# Designing a minibinder for an MmgE/PrpD family protein

The target is an MmgE/PrpD family protein from a Deltaproteobacteria bacterium.

Target sequence: MPDVLHVPPHTEGLTEDQVGDIGLMGLCAFAAGDNVMTGLCARALNPNITTSQRDWARVMLLAALDHLRSSPPPAPTITAKITARGPRSTVPNNAGAVDATVYVDGRHVGDCTLLPRQYDGRLDVWGELDHWADDSLRTALDAGTLSADDVVEAVIAADR

Starting binder: MSESLRYHIDLFVTYGIYKDYDDELKEDGVDEDSEEVKELRKKMQEIKEEIKKLKKEIEKEKNQ

Computed backbone of the complex, before any changes:
């Protein structure tokens, strides 16, 4: 066994973006214990196997990646409804405070409070979104389908 | 692609090569207590731990 610690990927036939996508997907699968995906990603970039073996792994992976790029799922619709302001809000000592209910695809996922920032008055989330009572909001944030910025923009739109 | 991501992809590719070799030794019936298998699996474990450190760094970068 040669004492080689850092073997570069076999990049022939792939764009730099494709190499990055396969490599990142492989690293994520490795961390998750997904042995099948780990093996496919590793073989797609392995310089020490046959071209036929490498091409088979690449066909499987690139078709999946290309399918996602060609037919992405529709982006979720994020909306909000203002439920209280200022003295009636969760932060009654702040006249600009806003309580809101957040919806994803019309389904209630959680509640939040926003305060205006000192610099520019732009609303921003007070506290941490993942501390709220609704597990659906926390799950969406953890999965990356919803961000704090998405929530802020939805509340700002509702405040108009 | 960032230099950090490229470095860790190189580690991942290297791990895959060692894993394929480990699989060949198993298929050929090589004794798991041999020094060759022990050394191979030690190297594989070292790379695995380095990749785990990377996962923490990537998650930290994504959350910033």
């Amino acid at each position: 066994m040669p004492d080689v610690l850092h073997v570069p990927p076999h990049t022939e036939g792939l764009t730099e973006d494709q190499v990055g996508d396969i490599g990142l997907m492989g690293l994520c699968a490795f961390a998750a214990g997904d042995n099948v995906m780990t093996g496919l990603c590793a073989r797609a970039l392995n310089p020490n196997i046959t071209t036929s073996q490498r091409d088979w792994a690449r066909v499987m992976l690139l078709a999946a990646l290309d399918h996602l790029r060609s037919s992405p799922p529709p982006a979720p619709t994020i909306t909000a409804k203002i439920t209280a302001r200022g003295p009636r809000s969760t932060v009654p000592n702040n006249a600009g405070a806003v309580d809101a209910t957040v919806y994803v695809d019309g389904r209630h996922v959680g509640d939040c409070t926003l305060l205006p920032r000192q610099y520019d008055g732009r609303l921003d989330v007070w506290g941490e979104l993942d501390h709220w009572a609704d597990d659906s909001l926390r799950t969406a944030l953890d999965a990356g389908t919803l961000s704090a910025d998405d929530v802020v923009e939805a509340v700002i739109a509702a405040d108009r | 692609m960032s230099e950090s991501l490229r470095y860790h992809i190189d580690l991942f590719v290297t791990y895959g090569i060692y894993k394929d070799y480990d699989d060949e030794l198993k298929e050929d019936g090589v004794d798991e207590d041999s020094e060759e298998v022990k050394e191979l699996r030690k190297k594989m474990q070292e790379i695995k731990e380095e990749i785990k450190k990377l996962k923490k760094e990537i998650e930290k970068e994504k959350n910033q």

All structures and binding effects here are computed rather than measured, so treat them as plausible estimates.

## K62L

Problem: What does K62L, near the end of the binder's helix 2, do?

Solution: Predicted binding is about unchanged. Neither lysine nor leucine keeps steady contact with the target, and the starting design stays.

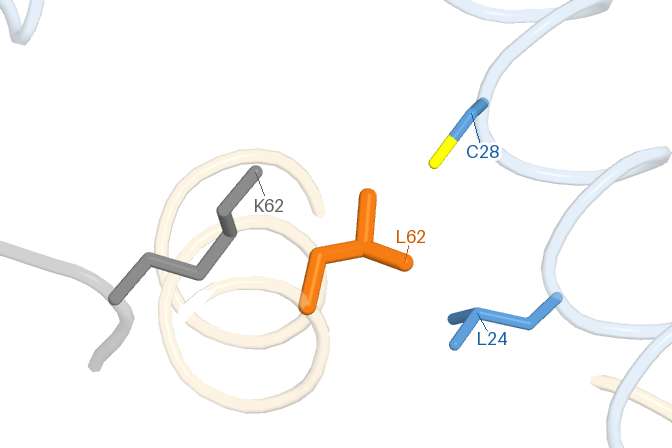
K62L near target L24 and C28, with the old side chain gray, the new one orange and target residues blue. The close-ups each come from a single predicted structure, whose polar contacts are dashed; the description keeps to bonds found in a majority of the models.

## L11D/Y21I

Problem: How does L11D/Y21I in helix 1 fare?

Solution: It is a far poorer predicted binder and is dropped. L11 normally rests against target H6, and Y21 against target M1. Adding charge and removing a ring may disrupt this packing, but the candidate cannot be placed reliably.

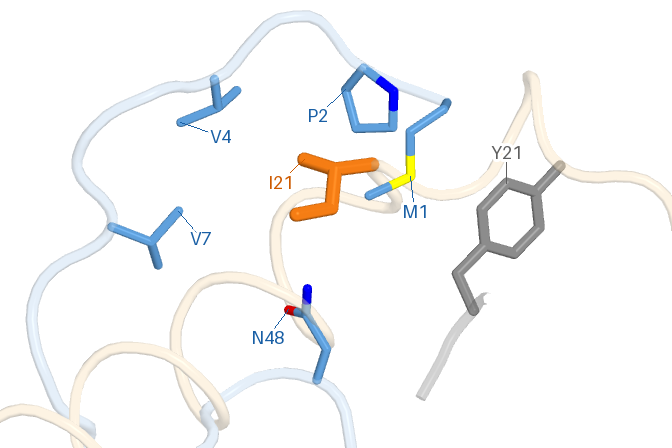
Y21I with target M1, P2 and V4.

## G16A/E27A/D31S/E57L

Problem: What follows from G16A/E27A/D31S/E57L, spanning both helices and their connecting loop?

Solution: The swaps are predicted to improve binding, giving the best design so far. Position 16 still only grazes target A42 and N46, and the others make no lasting contact. Binder V13 loses target L45, and binder D20 loses its salt bridge to target R43. The contacts do not explain the gain, though alanine generally stabilizes helices better than glycine.

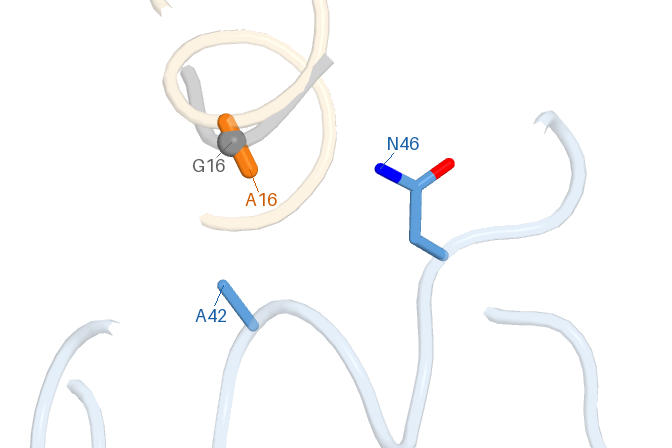
G16A beside target A42 and N46.

## D10K/D20L

Problem: What happens when D10K/D20L replaces two helix 1 aspartates?

Solution: Binding is predicted to diminish sharply, so both aspartates stay. D10 lies against target H6 and V7, while D20 hydrogen-bonds to target N46, which leucine's side chain cannot do. The candidate has no dependable pose, and either swap could be responsible.

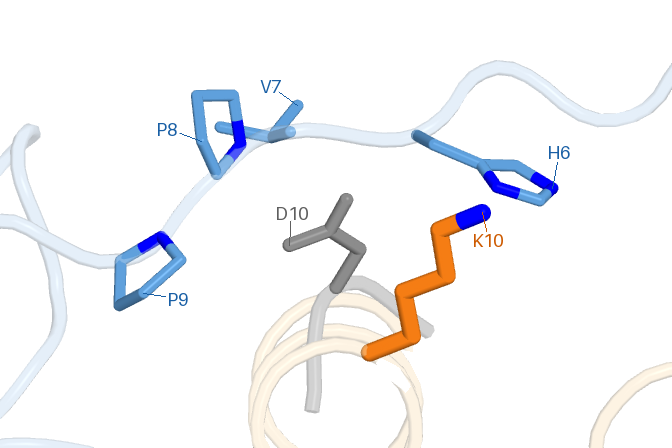
D10K with target H6, V7, P8 and P9.

## M1Y/L5N/E46I/L54R

Problem: How does M1Y/L5N/E46I/L54R, at the N-terminus and in both helices, compare?

Solution: By the model, it is much less likely to bind, and it is discarded. Binder M1, L5, E46 and L54 otherwise meet target G20, L24, M1 and L27, respectively. No clear pose emerges, perhaps because two leucines facing target leucines turn polar.

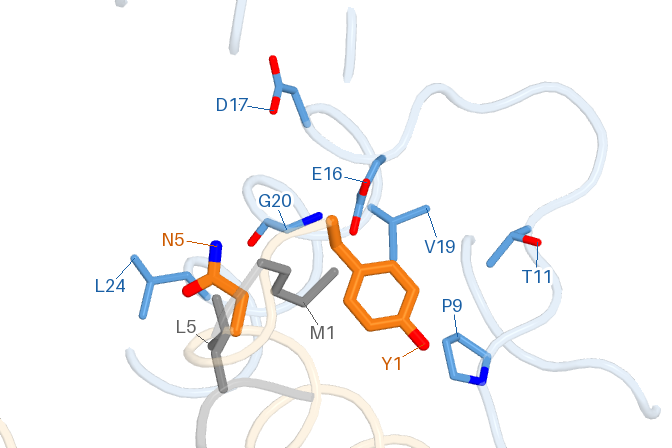
M1Y/L5N near target V19, G20 and L24.

## E39D

Problem: Does E39D, shortening an acid in helix 2, matter?

Solution: Predicted binding holds level, and E39 stays. Its glancing contact with target M1 disappears, as does binder D10's contact with target H6, suggesting that neither contributes much.

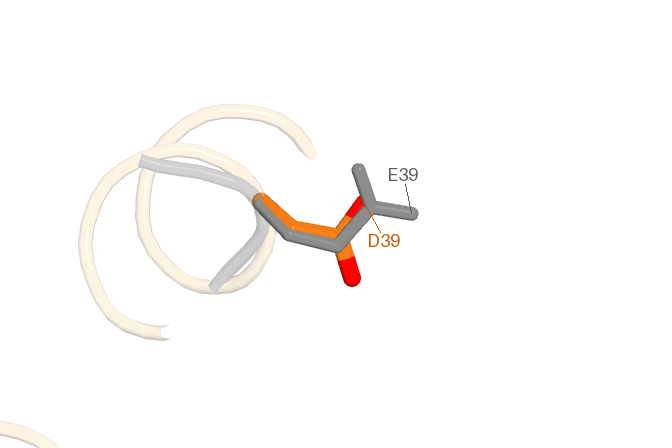
E39D, with no target residue close enough to draw.

## D20E/K48D

Problem: What does D20E/K48D, one swap per helix, do?

Solution: It is predicted to impair binding and is set aside. Position 20 still hydrogen-bonds to target N46, and position 48 still meets target F30. Binder D10 loses target V7, although binder V13 and Y18 gain contacts. Short, charged aspartate may suit the target's ring less than lysine's long stem does, but neither swap is isolated.

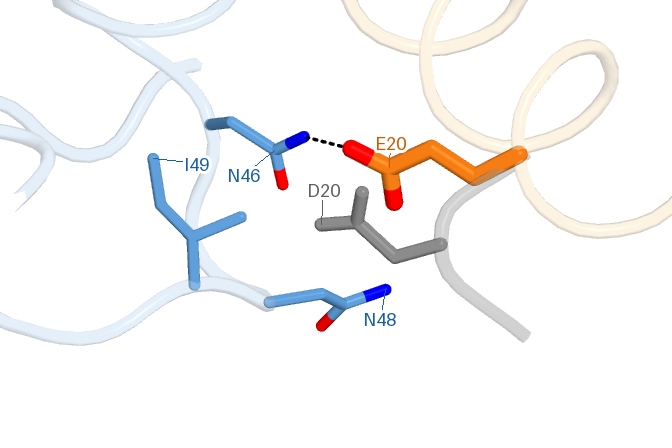
D20E with target N46, N48 and I49.

## K48Y

Problem: What about K48Y alone in helix 2?

Solution: This candidate is about as likely to bind, by the model, so K48 remains. Tyrosine also lies against target F30, while binder L54 loses target L27. The ring apparently offers no net advantage.

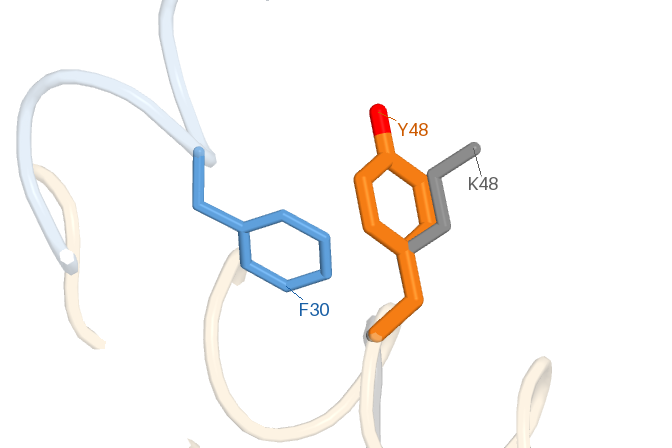
K48Y beside target F30.

## Y15H

Problem: How does a smaller ring, Y15H in helix 1, fare?

Solution: It is predicted to boost binding and joins the best design so far. Histidine keeps the contact with target F30. Binder Y18 gains a hydrogen bond to the backbone of target V4, and binder Y21 reaches target P2, while binder L54 loses target L27. The smaller ring may let the helix settle better against the target's N-terminal loop.

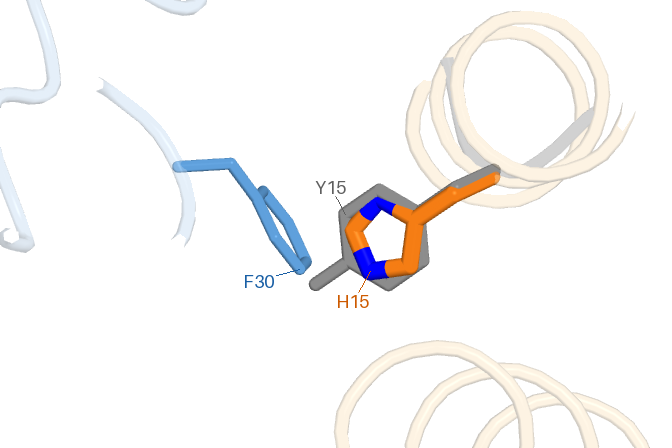
Y15H beside target F30.

## L5F/K43I

Problem: What comes of L5F/K43I, in helices 1 and 2?

Solution: The result is a much poorer predicted binder and is not kept. Binder L5 only brushes target L24 and L27, as K43 does target M1 and L5. Such light contacts do not explain why the candidate finds no convincing placement.

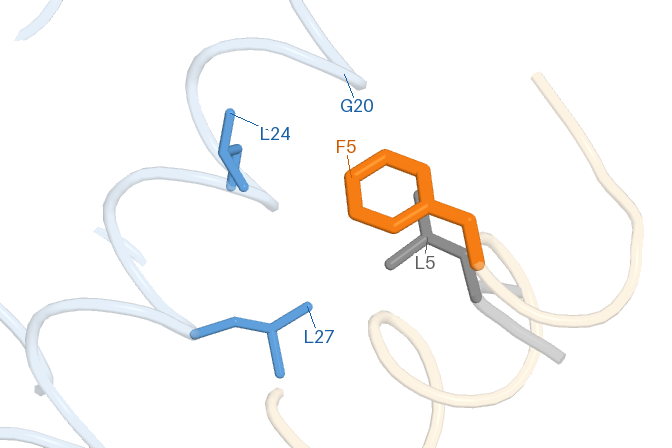
L5F with target G20, L24 and L27.

## E46A/K55V

Problem: What if E46A/K55V removes two charges from helix 2?

Solution: Binding is predicted to improve greatly, making this the best design so far. Where K55 meets only target A31, V55 also reaches target L27 and C28, a nonpolar patch that plausibly favors valine. A46 picks up target P2, where E46 has no stable contact.

Binder K43 now meets target V4 and hydrogen-bonds to the backbone of target D3. Binder Y18 moves its backbone hydrogen bond from target V4 to target L5 and leaves target P2. The gain cannot be assigned to either swap alone.

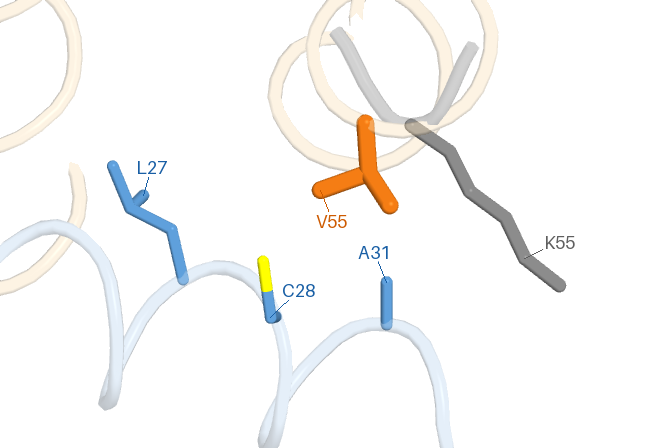
K55V with target L27, C28 and A31.

## D22Y/D23K

Problem: How does D22Y/D23K in helix 1 compare?

Solution: It makes little predicted difference to binding and is not adopted. Neither position engages the target steadily, before or after.

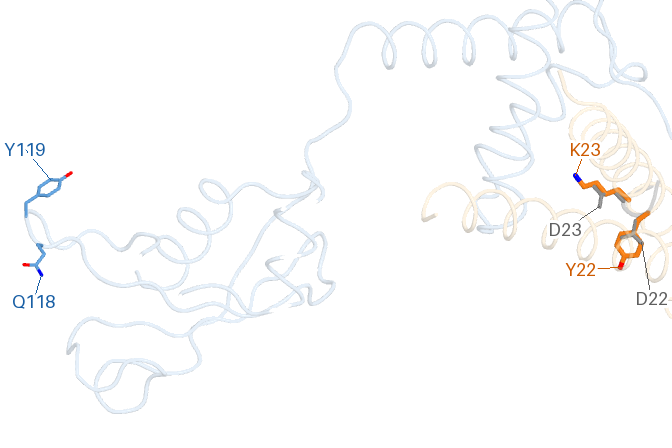
D22Y/D23K with target Q118 and Y119.

## I17V/D23K

Problem: What does I17V/D23K, also in helix 1, do?

Solution: Predicted binding is much the same, so neither swap is kept. I17 nestles against target V7, P47 and N48, whereas the shorter valine only skims that area. Binder D10 and L11 also lose contacts, and position 23 stays free. Some loosening here seems tolerable.

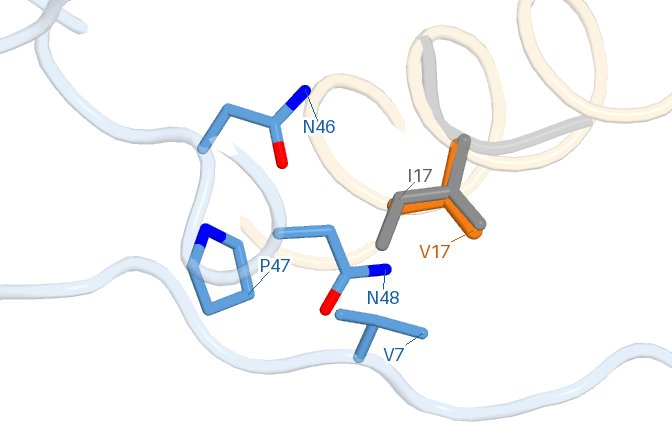
I17V with target V7, N46, P47 and N48.

## I17V/I51E

Problem: What happens with I17V/I51E, which involves both helices?

Solution: It is predicted to impair binding severely and is rejected. I51 covers target L27 and F30, but glutamate holds neither, and the binder shifts. V17 still meets target P47 and N48. Since the previous candidate tolerates I17V, the likely cause is a charge facing this hydrophobic patch.

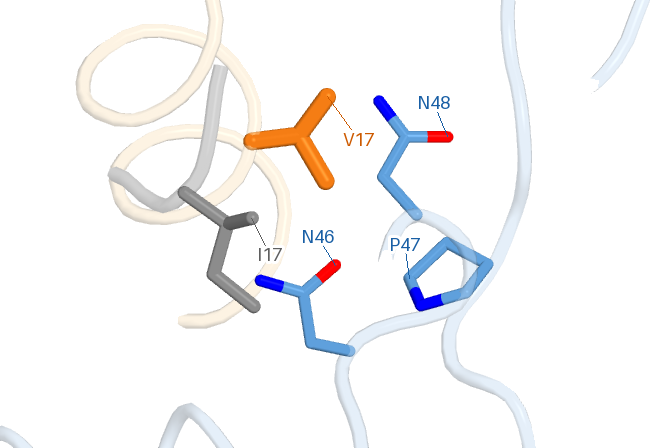
I17V with target N46, P47 and N48.

## F12Q/V13M/K43V/V55M

Problem: How does F12Q/V13M/K43V/V55M, two swaps per helix, fare?

Solution: The model finds it far less likely to bind, and it is dropped without a trustworthy pose. F12 normally sits among target G26, L27, F30, T38, C41 and A42, a largely nonpolar pocket that glutamine probably fills poorly. However, K43V also removes a hydrogen-bonding group, and the methionines replace compact valines facing target V7 and P9, and target L27, C28 and A31.

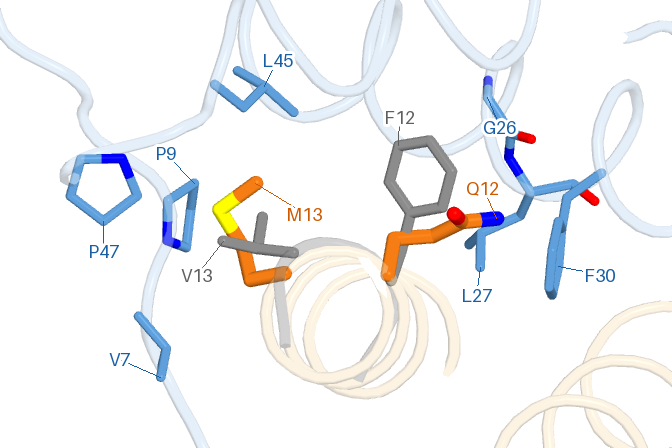
F12Q/V13M with target V7, P9, L27 and F30.

## Y18V/K43E/E50K/I51F

Problem: What follows from Y18V/K43E/E50K/I51F, mostly in helix 2?

Solution: Predicted binding diminishes steeply, so nothing carries forward. Y18 and K43 donate hydrogen bonds to the target backbone, which valine and glutamate side chains cannot replace. E50 adjoins target M1, and I51 target L27 and F30. Lost bonds or crowding could be responsible, but the new placement is uncertain.

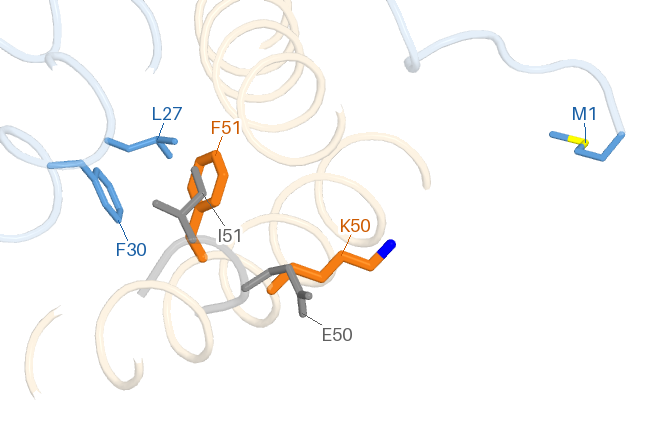
E50K/I51F with target M1, L27 and F30.

## D10P/K42L/A46G/K48P

Problem: What does D10P/K42L/A46G/K48P do within the helices?

Solution: It yields a far poorer predicted binder and is set aside. Position 10 trades target V7 for target H6 and P9, positions 42 and 46 leave target P2, and P48 retains target F30. Binder T14 loses its hydrogen bond to target L5. Proline and glycine tend to destabilize helices, which may matter more than these contacts.

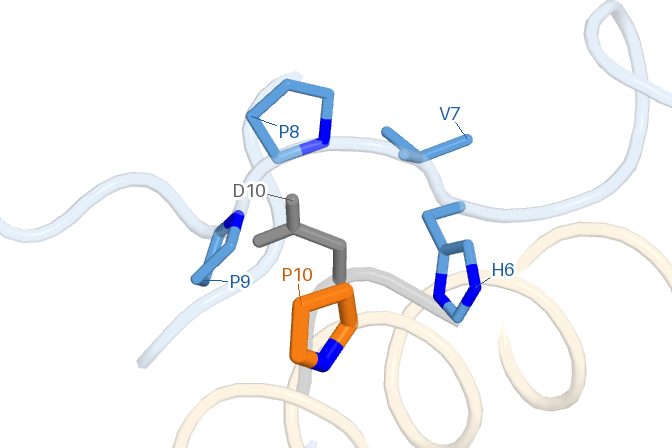
D10P with target H6, V7, P8 and P9.

## L5F/Y7G/H8Q/I51T

Problem: How does L5F/Y7G/H8Q/I51T, mostly in helix 1, compare?

Solution: These swaps are predicted to diminish binding greatly and are discarded. Binder L5, Y7 and H8 ordinarily contact target L24, H6 and L27, respectively, and I51 contacts target L27 and F30. No reliable pose remains. L5F and changes at I51 recur in poor candidates, making both suspects, though losing the rings at 7 and 8 may also count.

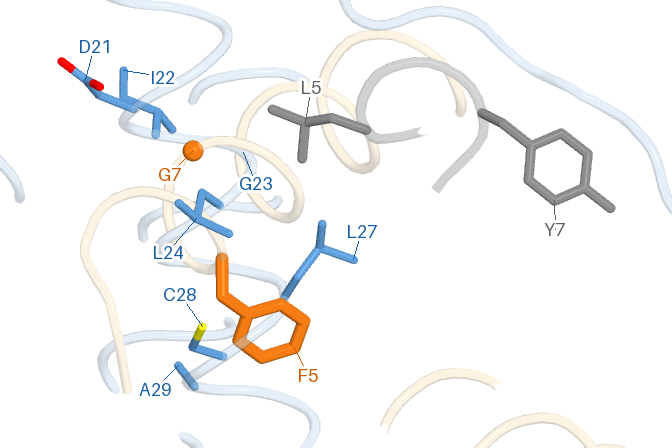
L5F/Y7G with target G23, L24 and L27.

## What the predictions favor

The best design overall carries Y15H/G16A/E27A/D31S/E46A/K55V/E57L. It is a far better predicted binder than the start, with a confidently modelled interface.

Final binder: MSESLRYHIDLFVTHAIYKDYDDELKADGVSEDSEEVKELRKKMQAIKEEIKKLVKLIEKEKNQ

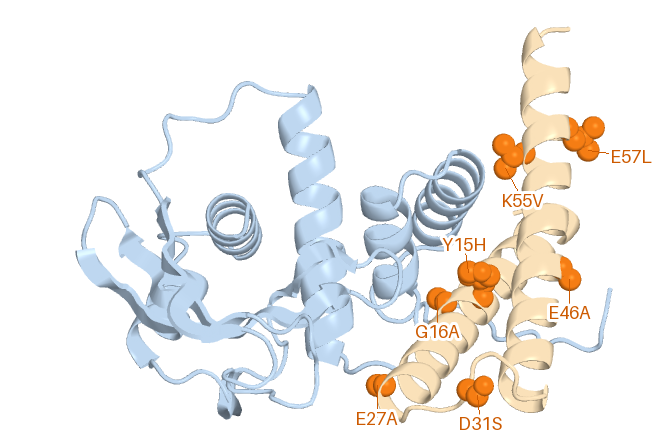
The final complex, with the target pale blue, the binder pale orange and side chains that differ from the start as orange spheres.

The predictions favor nonpolar packing around target L27, F30 and A31. The binder supplies aromatic F12 in the pocket, branched I51 and V55 alongside, and a compact histidine ring at 15. Position 48 accepts lysine or tyrosine.

Along the target's N-terminal loop, the favored design offers backbone hydrogen bonds from the side chains of T14, Y18 and K43, with nonpolar packing from I9, V13, I17 and small A46. Many of these roles are inferred from contacts or grouped swaps.

The predictions argue against a charge at binder position 51 and, less directly, against polar replacements for interface hydrophobes, removing hydrogen-bond donors, and putting proline or glycine in the helices. The swaps tried at peripheral positions 22, 23, 39 and 62 leave predicted binding about the same.